What makes a minibinder better against a DUF1330 domain-containing protein

The target is a DUF1330 domain-containing protein from Pseudomonadota.

Target sequence: MTKFTGERGDRSIDPTADQVRNLRDNGPEGPVVMLNLLKFRDLAQYPPEAGEPPCSGAAAYARYQTAFSEALKPLTQAEILYDGPVNNIVIGMAGSIETDWDKVLLVRYPSRGHFLGMMADAEYRKSLVHRYAGLERTVLLQCAG
Starting design, a 75-residue minibinder: SSYKEVSKAVQKLIIKIIDAKSEEEFVEVLKELVEVLKEYNNKDIIEAVKEFLEEILDDEDELEIFKKYFKQVEQ

Modelled complex:
């Protein structure tokens, strides 16, 4: 079973333990908005034992989003504020990994605790195989809601 | 209790643990969490909670207390 052991770098898709603790300890007291910048793999990378037919990274991530909408969103009282593709870079260095994203996803939770509690949920953890299969890079930012 | 009911109860207790303001409150909520986990005895829920708390608890005293009480669930 995987712990929060993400490494900093171009391709990190998990938080480090320090990042999770910082979210817990230094986050806003009220509602939070979690801002996701998402870059999908061209082809999903499932472990062989998952038995999934070939699909795009975006399609794999969509399975994770379906699990979130059906099971986790009601549990966490989360609200999707925005879910849409990135069309253009208006300001920033074109071709940079810092500006090269496929999708923006904004989700509001009643508190940082509701977000963190989702990470402890068994259904969330089961859905992570889809997230890992689909996601090449991400940035996740904690904002006040 | 159904799977959904247990998941909701566990979620509320995890939030209380994250928000606990004293060691006494931490222990009180942890005992309640252990009772819920033992009663329902779902392997996936137990493992998910264990993995999460082992990662987020950074104080050696809290982690030691957690491991002491959580052994009851792993039996």
């Amino acid at each position: 079973m995987t712990k929060f052991t993400g490494e900093r770098g171009d391709r990190s898709i998990d938080p480090t333990a320090d990042q999770v603790r910082n979210l817990r300890d230094n986050g806003p007291e009220g509602p939070v908005v979690m801002l996701n910048l998402l870059k999908f793999r061209d082809l999903a990378q499932y472990p062989p034992e998952a038995g999934e037919p070939p699909c795009s990274g975006a399609a794999a991530y969509a399975r994770y989003q379906t699990a979130f909408s059906e099971a986790l969103k009601p549990l966490t009282q989360a609200e999707i504020l925005y879910d849409g593709p990135v069309n253009n870079i208006v300001i920033g260095m074109a071709g940079s990994i810092e500006t090269d994203w496929d999708k923006v996803l904004l989700v509001r939770y009643p508190s940082r605790g509701h977000f963190l509690g989702m990470m402890a949920d068994a259904e969330y953890r089961k859905s992570l195989v889809h997230r890992y299969a689909g996601l090449e890079r991400t940035v996740l930012l904690q904002c006040a809601g | 209790s159904s799977y959904k009911e247990v998941s909701k109860a566990v979620q509320k207790l995890i939030i209380k643990i994250i928000d606990a303001k004293s060691e006494e409150e931490f222990v009180e909520v942890l005992k309640e969490l252990v009772e819920v986990l033992k009663e329902y005895n779902n392997k996936d829920i137990i493992e998910a909670v264990k993995e999460f708390l082992e990662e987020i608890l950074d104080d050696e005293d809290e982690l030691e207390i957690f491991k002491k009480y959580f052994k009851q669930v792993e039996q």

Every structure and every outcome described here is computed by a model, and no experiment has confirmed any of it.

Suppose p.Ile15Leu+p.Glu47Trp were present in the starting design, the first incumbent. Would this become a poorer binder of the target? Ile15, on the binder's first helix, packs against the target's Gly113 and His114. Glu47, on the third helix, only grazes the target's Met1. Yes, a poorer one is predicted, so the starting design remains the incumbent. Leu15 keeps Gly113 but loses His114. Trp47 packs on the target's Arg125, while the binder's Glu51 loses its salt bridge with that same arginine. The lost charge pairing may contribute, but the trial cannot say which change does the harm.

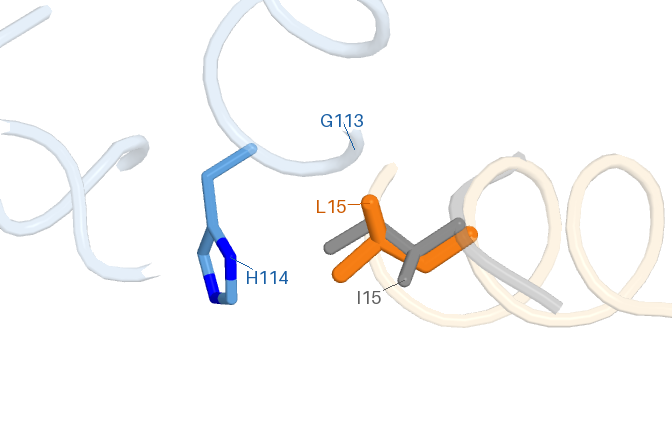
Close-up of p.Ile15Leu, with the old side chain in gray, the new one in orange and the target's Gly113 and His114 in blue. Here and below, any dashes link polar atoms that lie close in one sampled model; the text follows the consensus of the predictions, so the two can differ.

Does p.Glu47Arg, made alone, impair binding to the target? The residue replaced is the same Glu47 on the third helix, with its slight contact to the target's Met1. No; binding is predicted to stay intact, at about the incumbent's level, and the starting design is kept. Arg47 makes no lasting contact with the target. Reversing the charge probably matters little here because the glutamate was contributing so little.

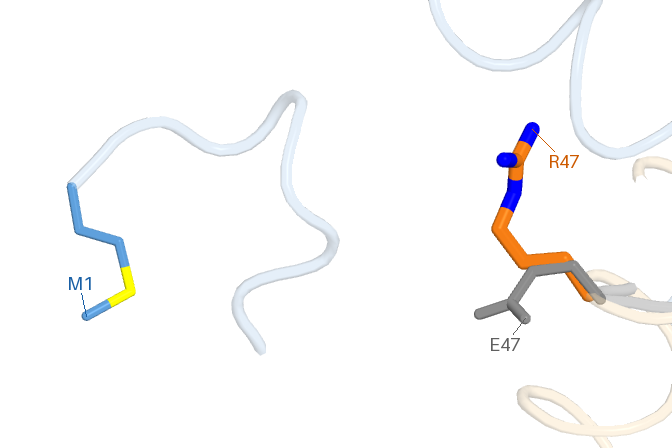
Close-up of p.Glu47Arg beside the target's Met1.

Following p.Tyr3Met+p.Glu47Tyr, how does the binder compare with the incumbent? Tyr3, near the start of the first helix, packs on the target's Glu123 and hydrogen-bonds to it. Glu47 again has only its faint touch on Met1. The changed binder is predicted to bind worse, and the incumbent stands. Neither Met3 nor Tyr47 holds a steady contact with the target, and the binder's Glu51 loses its salt bridge with Arg125. Methionine cannot replace tyrosine's side-chain hydrogen bond, which may be part of the cost, though the two changes are not separated.

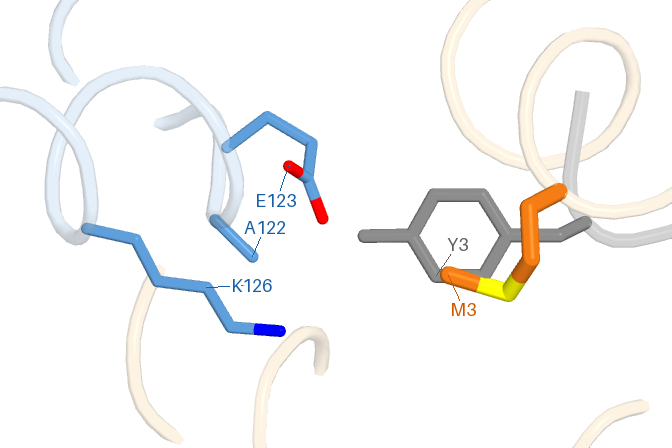
Close-up of p.Tyr3Met with the target's Ala122, Glu123 and Lys126.

What's the verdict on p.Ile14Val+p.Glu55Phe? Ile14 sits on the first helix and packs on the target's Ala120. Glu55, late in the third helix, lies close to Ala17 and Arg21 of the target but hardly engages them. Favourable: binding is predicted to improve, and this pair is carried forward as the new incumbent. Val14 still packs on Ala120. Phe55 packs on Phe4, Thr16, Ala17 and Val20, and its backbone hydrogen-bonds to Arg21. The binder's Gln11 also gains a hydrogen bond to the backbone of Leu75, and Asp44 gains packing on Met1. A large aromatic ring suits the mostly nonpolar surroundings at 55, so it is the likelier source of the gain, but the valine's share is untested.

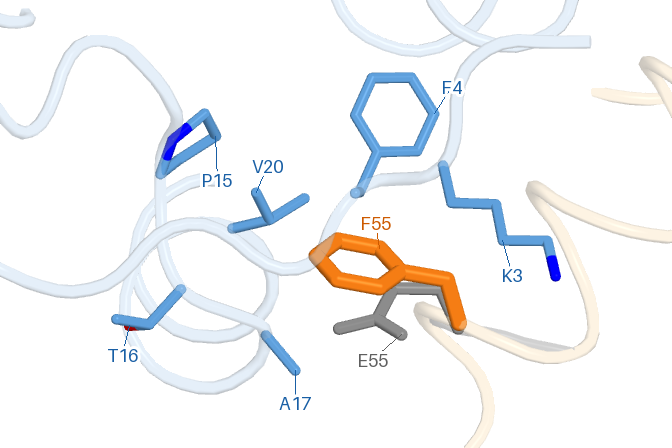
Close-up of p.Glu55Phe with the target's Lys3, Phe4, Pro15, Thr16, Ala17 and Val20.

Does p.Ile15Tyr+p.Phe55Ile strengthen binding to the target? In the incumbent, Ile15 packs on Gly113, and Phe55 has the four packing partners and the backbone hydrogen bond just described. No, binding is predicted to get much weaker, and the incumbent is retained. Tyr15 still packs on Gly113. Ile55 keeps its backbone bond to Arg21 but packs only on Phe4. Gln11 gives up Leu75 and hydrogen-bonds to the target's Asp121 instead, Asp44 loses Met1, and Ile56 picks up packing on Arg21. The smaller side chain at 55 leaves much less nonpolar contact, which may explain part of the drop; the tyrosine may account for some too.

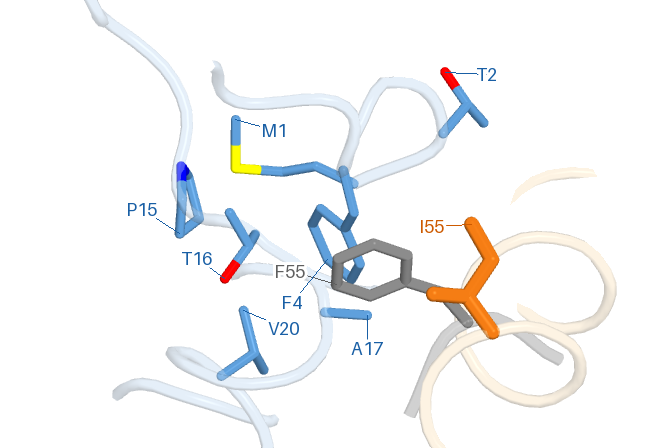
Close-up of p.Phe55Ile with the target's Met1, Thr2, Phe4, Pro15, Thr16, Ala17 and Val20.

For a short report, what is the expected effect of p.Glu47Arg on binding, now that Phe55 is in place? In this incumbent, Glu47 packs properly on the target's Met1. The change is expected to have no real effect, and the incumbent is unchanged. Arg47 has no steady contact with the target, and the binder's Asp44 also loses its packing on Met1. Contacts at this edge of the interface seem to add little to the prediction.

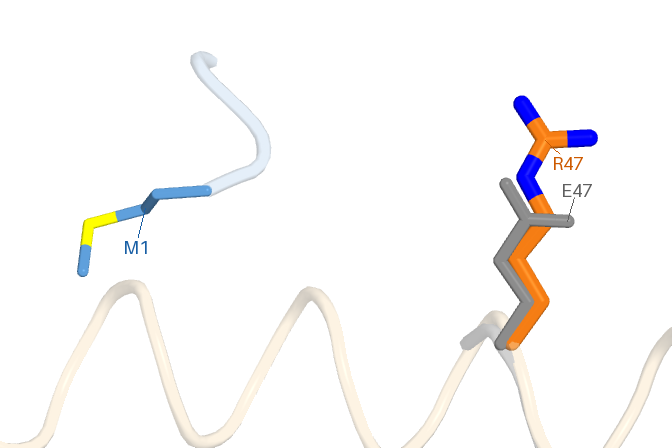
Close-up of p.Glu47Arg and the target's Met1, in the design carrying Phe55.

Suppose p.Ala48Val were present. Would the incumbent become a poorer binder of the target? Ala48 lies on the third helix, where its small side chain packs on the target's Ala122. Yes, a far poorer one by prediction, so alanine stays. Val48 actually touches more of the target: Met1, Ala120, Asp121, Ala122 and Arg125. Meanwhile Gln11 loses its hydrogen bond to the backbone of Leu75, and Asp44 no longer packs on Lys126. The added contacts do not explain the loss; one possibility is that the larger side chain is too big for a close approach here.

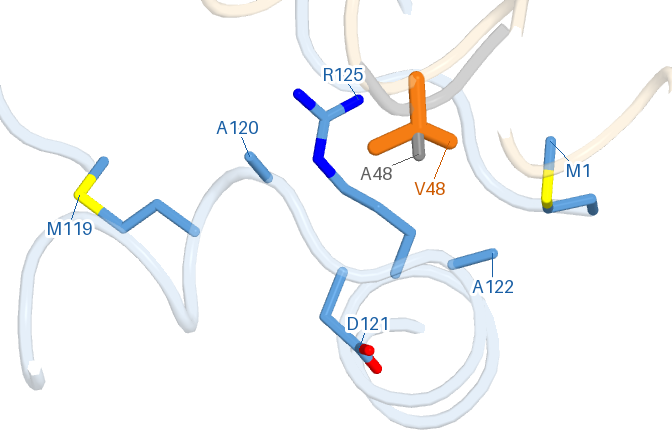
Close-up of p.Ala48Val with the target's Met1, Met119, Ala120, Asp121, Ala122 and Arg125.

Does p.Ile15Val impair binding to the target? Ile15 packs on the target's Gly113 from the first helix. No; binding is predicted to hold at about the same level, and the incumbent keeps its isoleucine. Val15 still packs on Gly113. Around it, Gln11 moves its hydrogen bond from Leu75 to Asp121, Phe52 loses packing on Leu116, and the backbone of Ile56 loses its bond to Arg24. Valine is only slightly smaller and just as nonpolar, which fits the small effect.

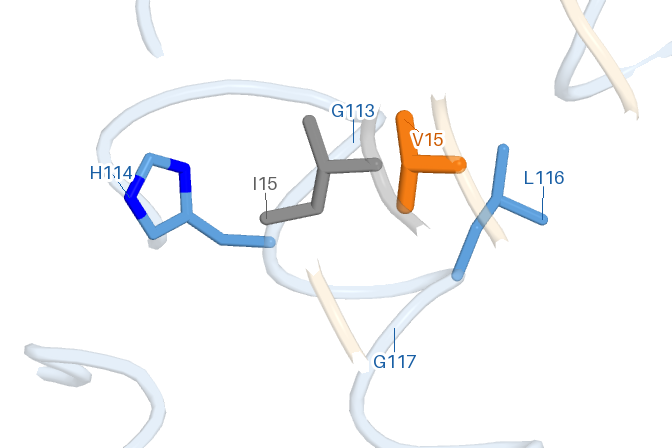
Close-up of p.Ile15Val with the target's Gly113, His114, Leu116 and Gly117.

Following p.Gln11Phe, how does the binder compare with the incumbent? Gln11, on the first helix, hydrogen-bonds through its side chain to the backbone of the target's Leu75 and packs on Leu75 and Gly117. The changed binder is predicted to bind better, and it becomes the new incumbent. Phe11 gives up the hydrogen bond but packs on Leu75, Thr76, His114, Gly117 and Met118. The broader contact of a large nonpolar ring probably outweighs the lost polar bond.

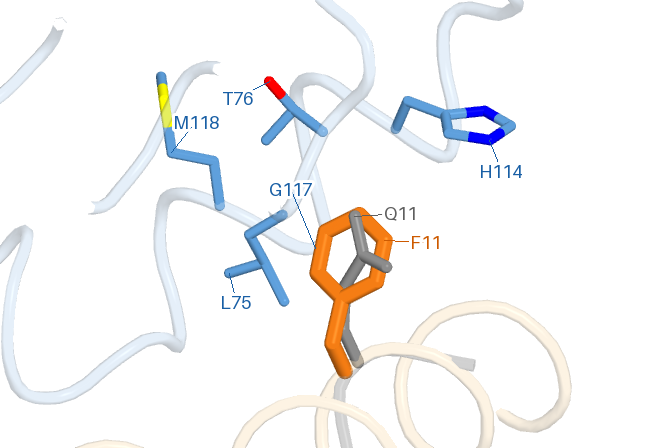
Close-up of p.Gln11Phe with the target's Leu75, Thr76, His114, Gly117 and Met118.

What's the verdict on p.Ile56Met+p.Asp58Arg? Ile56, at the end of the third helix, packs on Val20 and Arg24 and makes backbone hydrogen bonds to Arg21 and Arg24. Asp58, in the loop that follows, packs on Arg21 and forms a salt bridge with Arg24. Neutral: predicted binding is about unchanged, and the incumbent stays. Met56 keeps its packing but only the backbone bond to Arg21. Arg58 has just a backbone hydrogen bond to Arg21. Yet Glu60 of the binder now packs on Arg21 and pairs with Arg24, and this replacement negative charge may offset the loss of Asp58. Phe52 gains Val20, Phe11 loses Met118, and the backbones of Phe55 and Leu57 lose their bonds to Arg21.

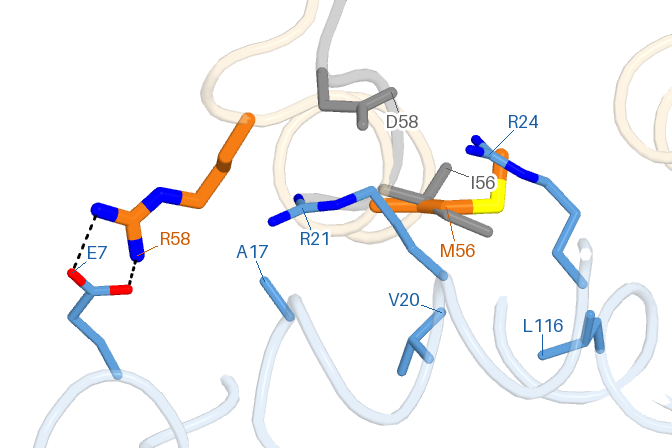
Close-up of p.Ile56Met+p.Asp58Arg with the target's Glu7, Ala17, Val20, Arg21, Arg24 and Leu116.

Does p.Ile56Leu strengthen binding to the target? Here Ile56 again packs on Val20 and Arg24, with its backbone bonded to Arg21 and Arg24. No, predicted binding stays about the same, and isoleucine is kept. Leu56 retains both backbone bonds and packs on Arg21 and Arg24, while Phe52 takes up contact with Val20. Phe11 loses Met118, and the backbone bond from Leu57 to Arg21 goes. The two side chains are equal in size and both nonpolar, so a near tie is plausible.

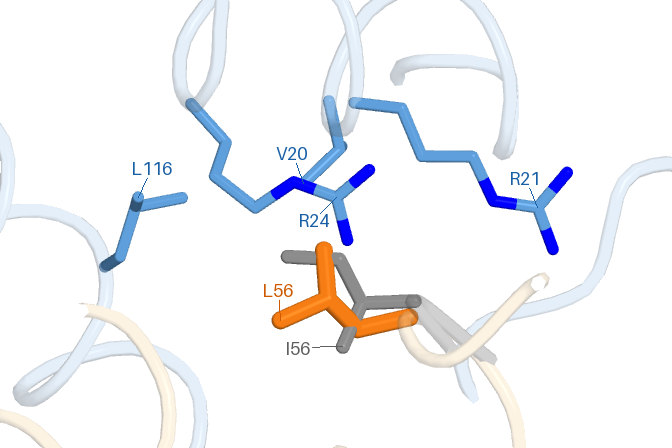
Close-up of p.Ile56Leu with the target's Val20, Arg21, Arg24 and Leu116.

For the same short report, what is the expected effect of p.Glu47Arg now that Phe11 is present as well? Glu47 still packs on the target's Met1. It is expected to have no clear effect, and the incumbent carries on. Arg47 again finds no steady contact. The single packing contact lost seems to count for little, whichever charge sits here.

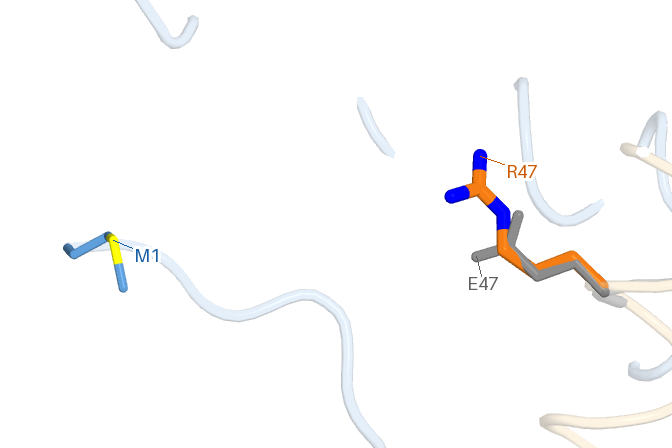
Close-up of p.Glu47Arg and the target's Met1, in the design carrying Phe11 and Phe55.

Suppose p.Phe11Tyr+p.Phe55Leu were present. Would the incumbent become a poorer binder? Phe11 packs on Leu75, Thr76, His114, Gly117 and Met118; Phe55 packs on Phe4, Thr16, Ala17 and Val20 and bonds through its backbone to Arg21. No, the prediction is about as good as before, and both phenylalanines stay. Tyr11 keeps all five partners and adds a side-chain hydrogen bond to the backbone of His114. Leu55 loses only Thr16, while Leu57 loses its backbone bond to Arg21. Both replacements remain large and largely nonpolar, which may be why the pair is tolerated.

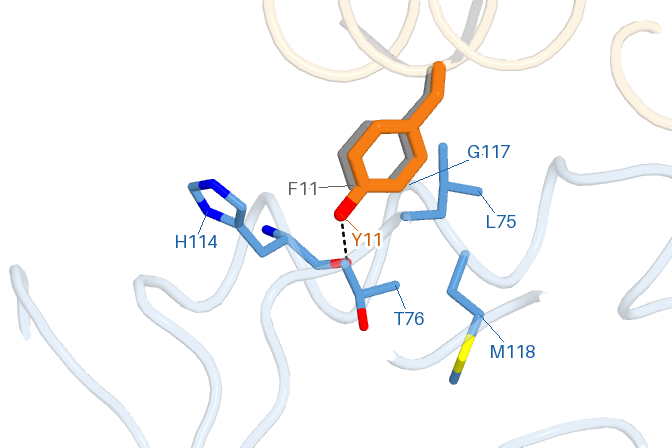
Close-up of p.Phe11Tyr with the target's Leu75, Thr76, His114, Gly117 and Met118.

Does p.Phe11Thr impair binding to the target? Phe11 is the first-helix residue with those five packing partners. Yes, binding is predicted to be badly impaired, and the incumbent remains. Thr11 packs only on Gly117, and the Leu57 backbone bond to Arg21 is lost. Threonine is probably too small and too polar to fill the space the ring occupies.

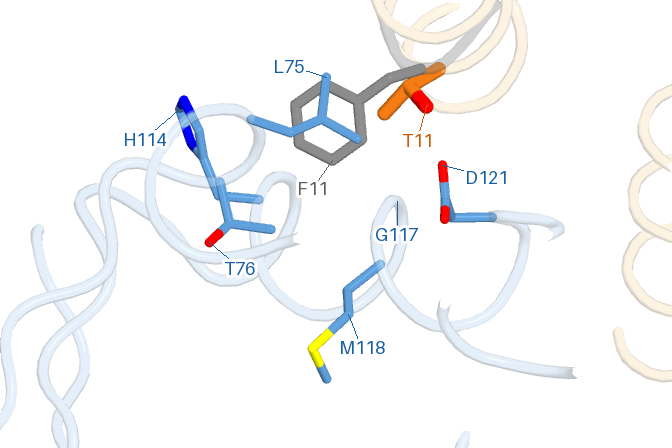
Close-up of p.Phe11Thr with the target's Leu75, Thr76, His114, Gly117, Met118 and Asp121.

Following p.Phe11Leu, how does the binder compare with the incumbent? The starting point is again Phe11 and its five packing partners on the target. The two are predicted to bind comparably, and phenylalanine is kept. Leu11 packs on just Leu75 and Gly117, and Glu47 loses its contact with Met1. Leucine's nonpolar bulk may be enough here, although the shorter list of contacts would suggest a larger cost.

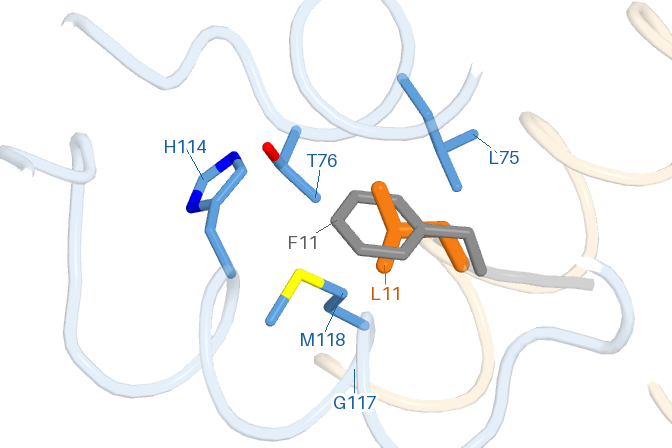
Close-up of p.Phe11Leu with the target's Leu75, Thr76, His114, Gly117 and Met118.

What's the verdict on p.Phe11Met+p.Phe52Leu? Alongside Phe11, this trial alters Phe52, in the middle of the third helix, which packs on the target's Leu116, Met119 and Ala120. Unfavourable, with much weaker binding predicted, so the incumbent holds. Met11 keeps Leu75, Thr76 and Gly117; Leu52 keeps Met119 and Ala120 but loses Leu116. Glu51 gains packing on Arg125, Ile56 loses its packing on Arg24, and Leu57 loses its backbone bond to Arg21. Two aromatic rings disappear at once, a plausible cause, but neither loss is isolated.

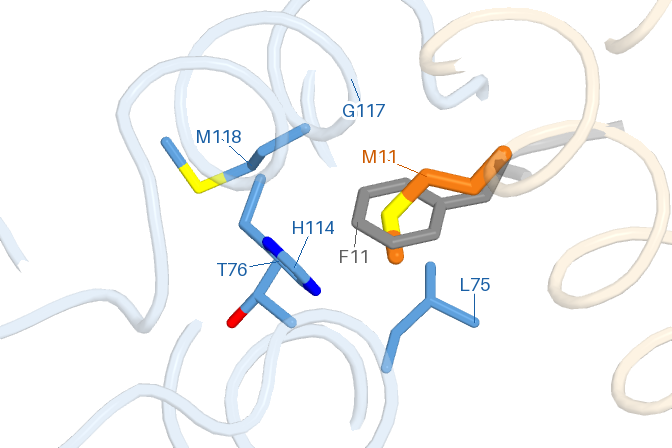
Close-up of p.Phe11Met with the target's Leu75, Thr76, His114, Gly117 and Met118.

Does p.Ile15Ser strengthen binding to the target? Ile15 now packs on both Gly113 and His114. No, binding is predicted to get weaker, and the incumbent keeps Ile15. Ser15 swaps that packing for a side-chain hydrogen bond to the backbone of Gly113, and Leu57 again loses its backbone bond to Arg21. A small polar side chain probably cannot make up for the lost nonpolar contact.

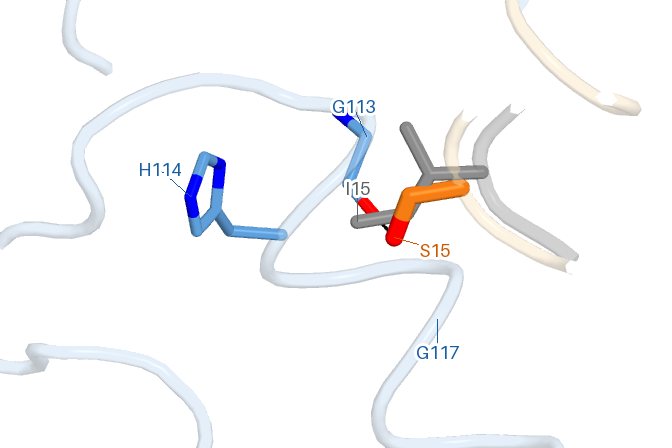
Close-up of p.Ile15Ser with the target's Gly113, His114 and Gly117.

The overall best is therefore the incumbent that carries p.Gln11Phe+p.Ile14Val+p.Glu55Phe, predicted to bind far better than the starting design.

Final design: SSYKEVSKAVFKLVIKIIDAKSEEEFVEVLKELVEVLKEYNNKDIIEAVKEFLEFILDDEDELEIFKKYFKQVEQ

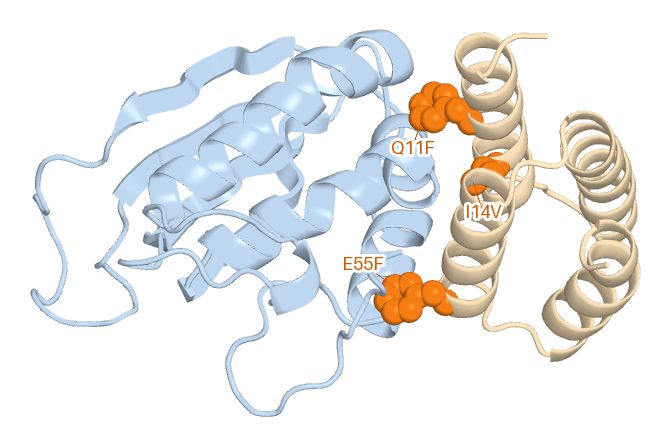
The whole final complex, with the target in pale blue, the binder in pale orange and the side chains that differ from the start as orange spheres.

What does this target want from a binder? The predictions favor large nonpolar side chains at two places. At position 11, facing Leu75 and Gly117, phenylalanine beats glutamine, leucine does about as well, and threonine is far worse; tyrosine also holds up, though it was tried alongside a change at 55. At position 55, near Phe4, Ala17 and Val20, phenylalanine arrives with a gain and leucine appears tolerated, but every trial there includes a second change.

Position 15, against Gly113, favors isoleucine or valine over serine; leucine and tyrosine appear only in losing pairs, so their own effects are open. Position 56 accepts isoleucine or leucine. Position 48 favors alanine, and valine there is best avoided even though it adds contacts. Position 47 is permissive of glutamate or arginine, while tryptophan and tyrosine remain doubtful. Keeping Phe52 and Tyr3 is the cautious choice, since each is lost only in a pair that fares worse.

The target also presents positive charges at Arg21, Arg24, Arg125 and Lys126, which the final design meets with Asp58, Glu51 and Asp44. Acidic residues suit these spots on simple charge grounds, but the evidence is thin: Asp58 can apparently be replaced when Glu60 steps in, and the other two were never changed.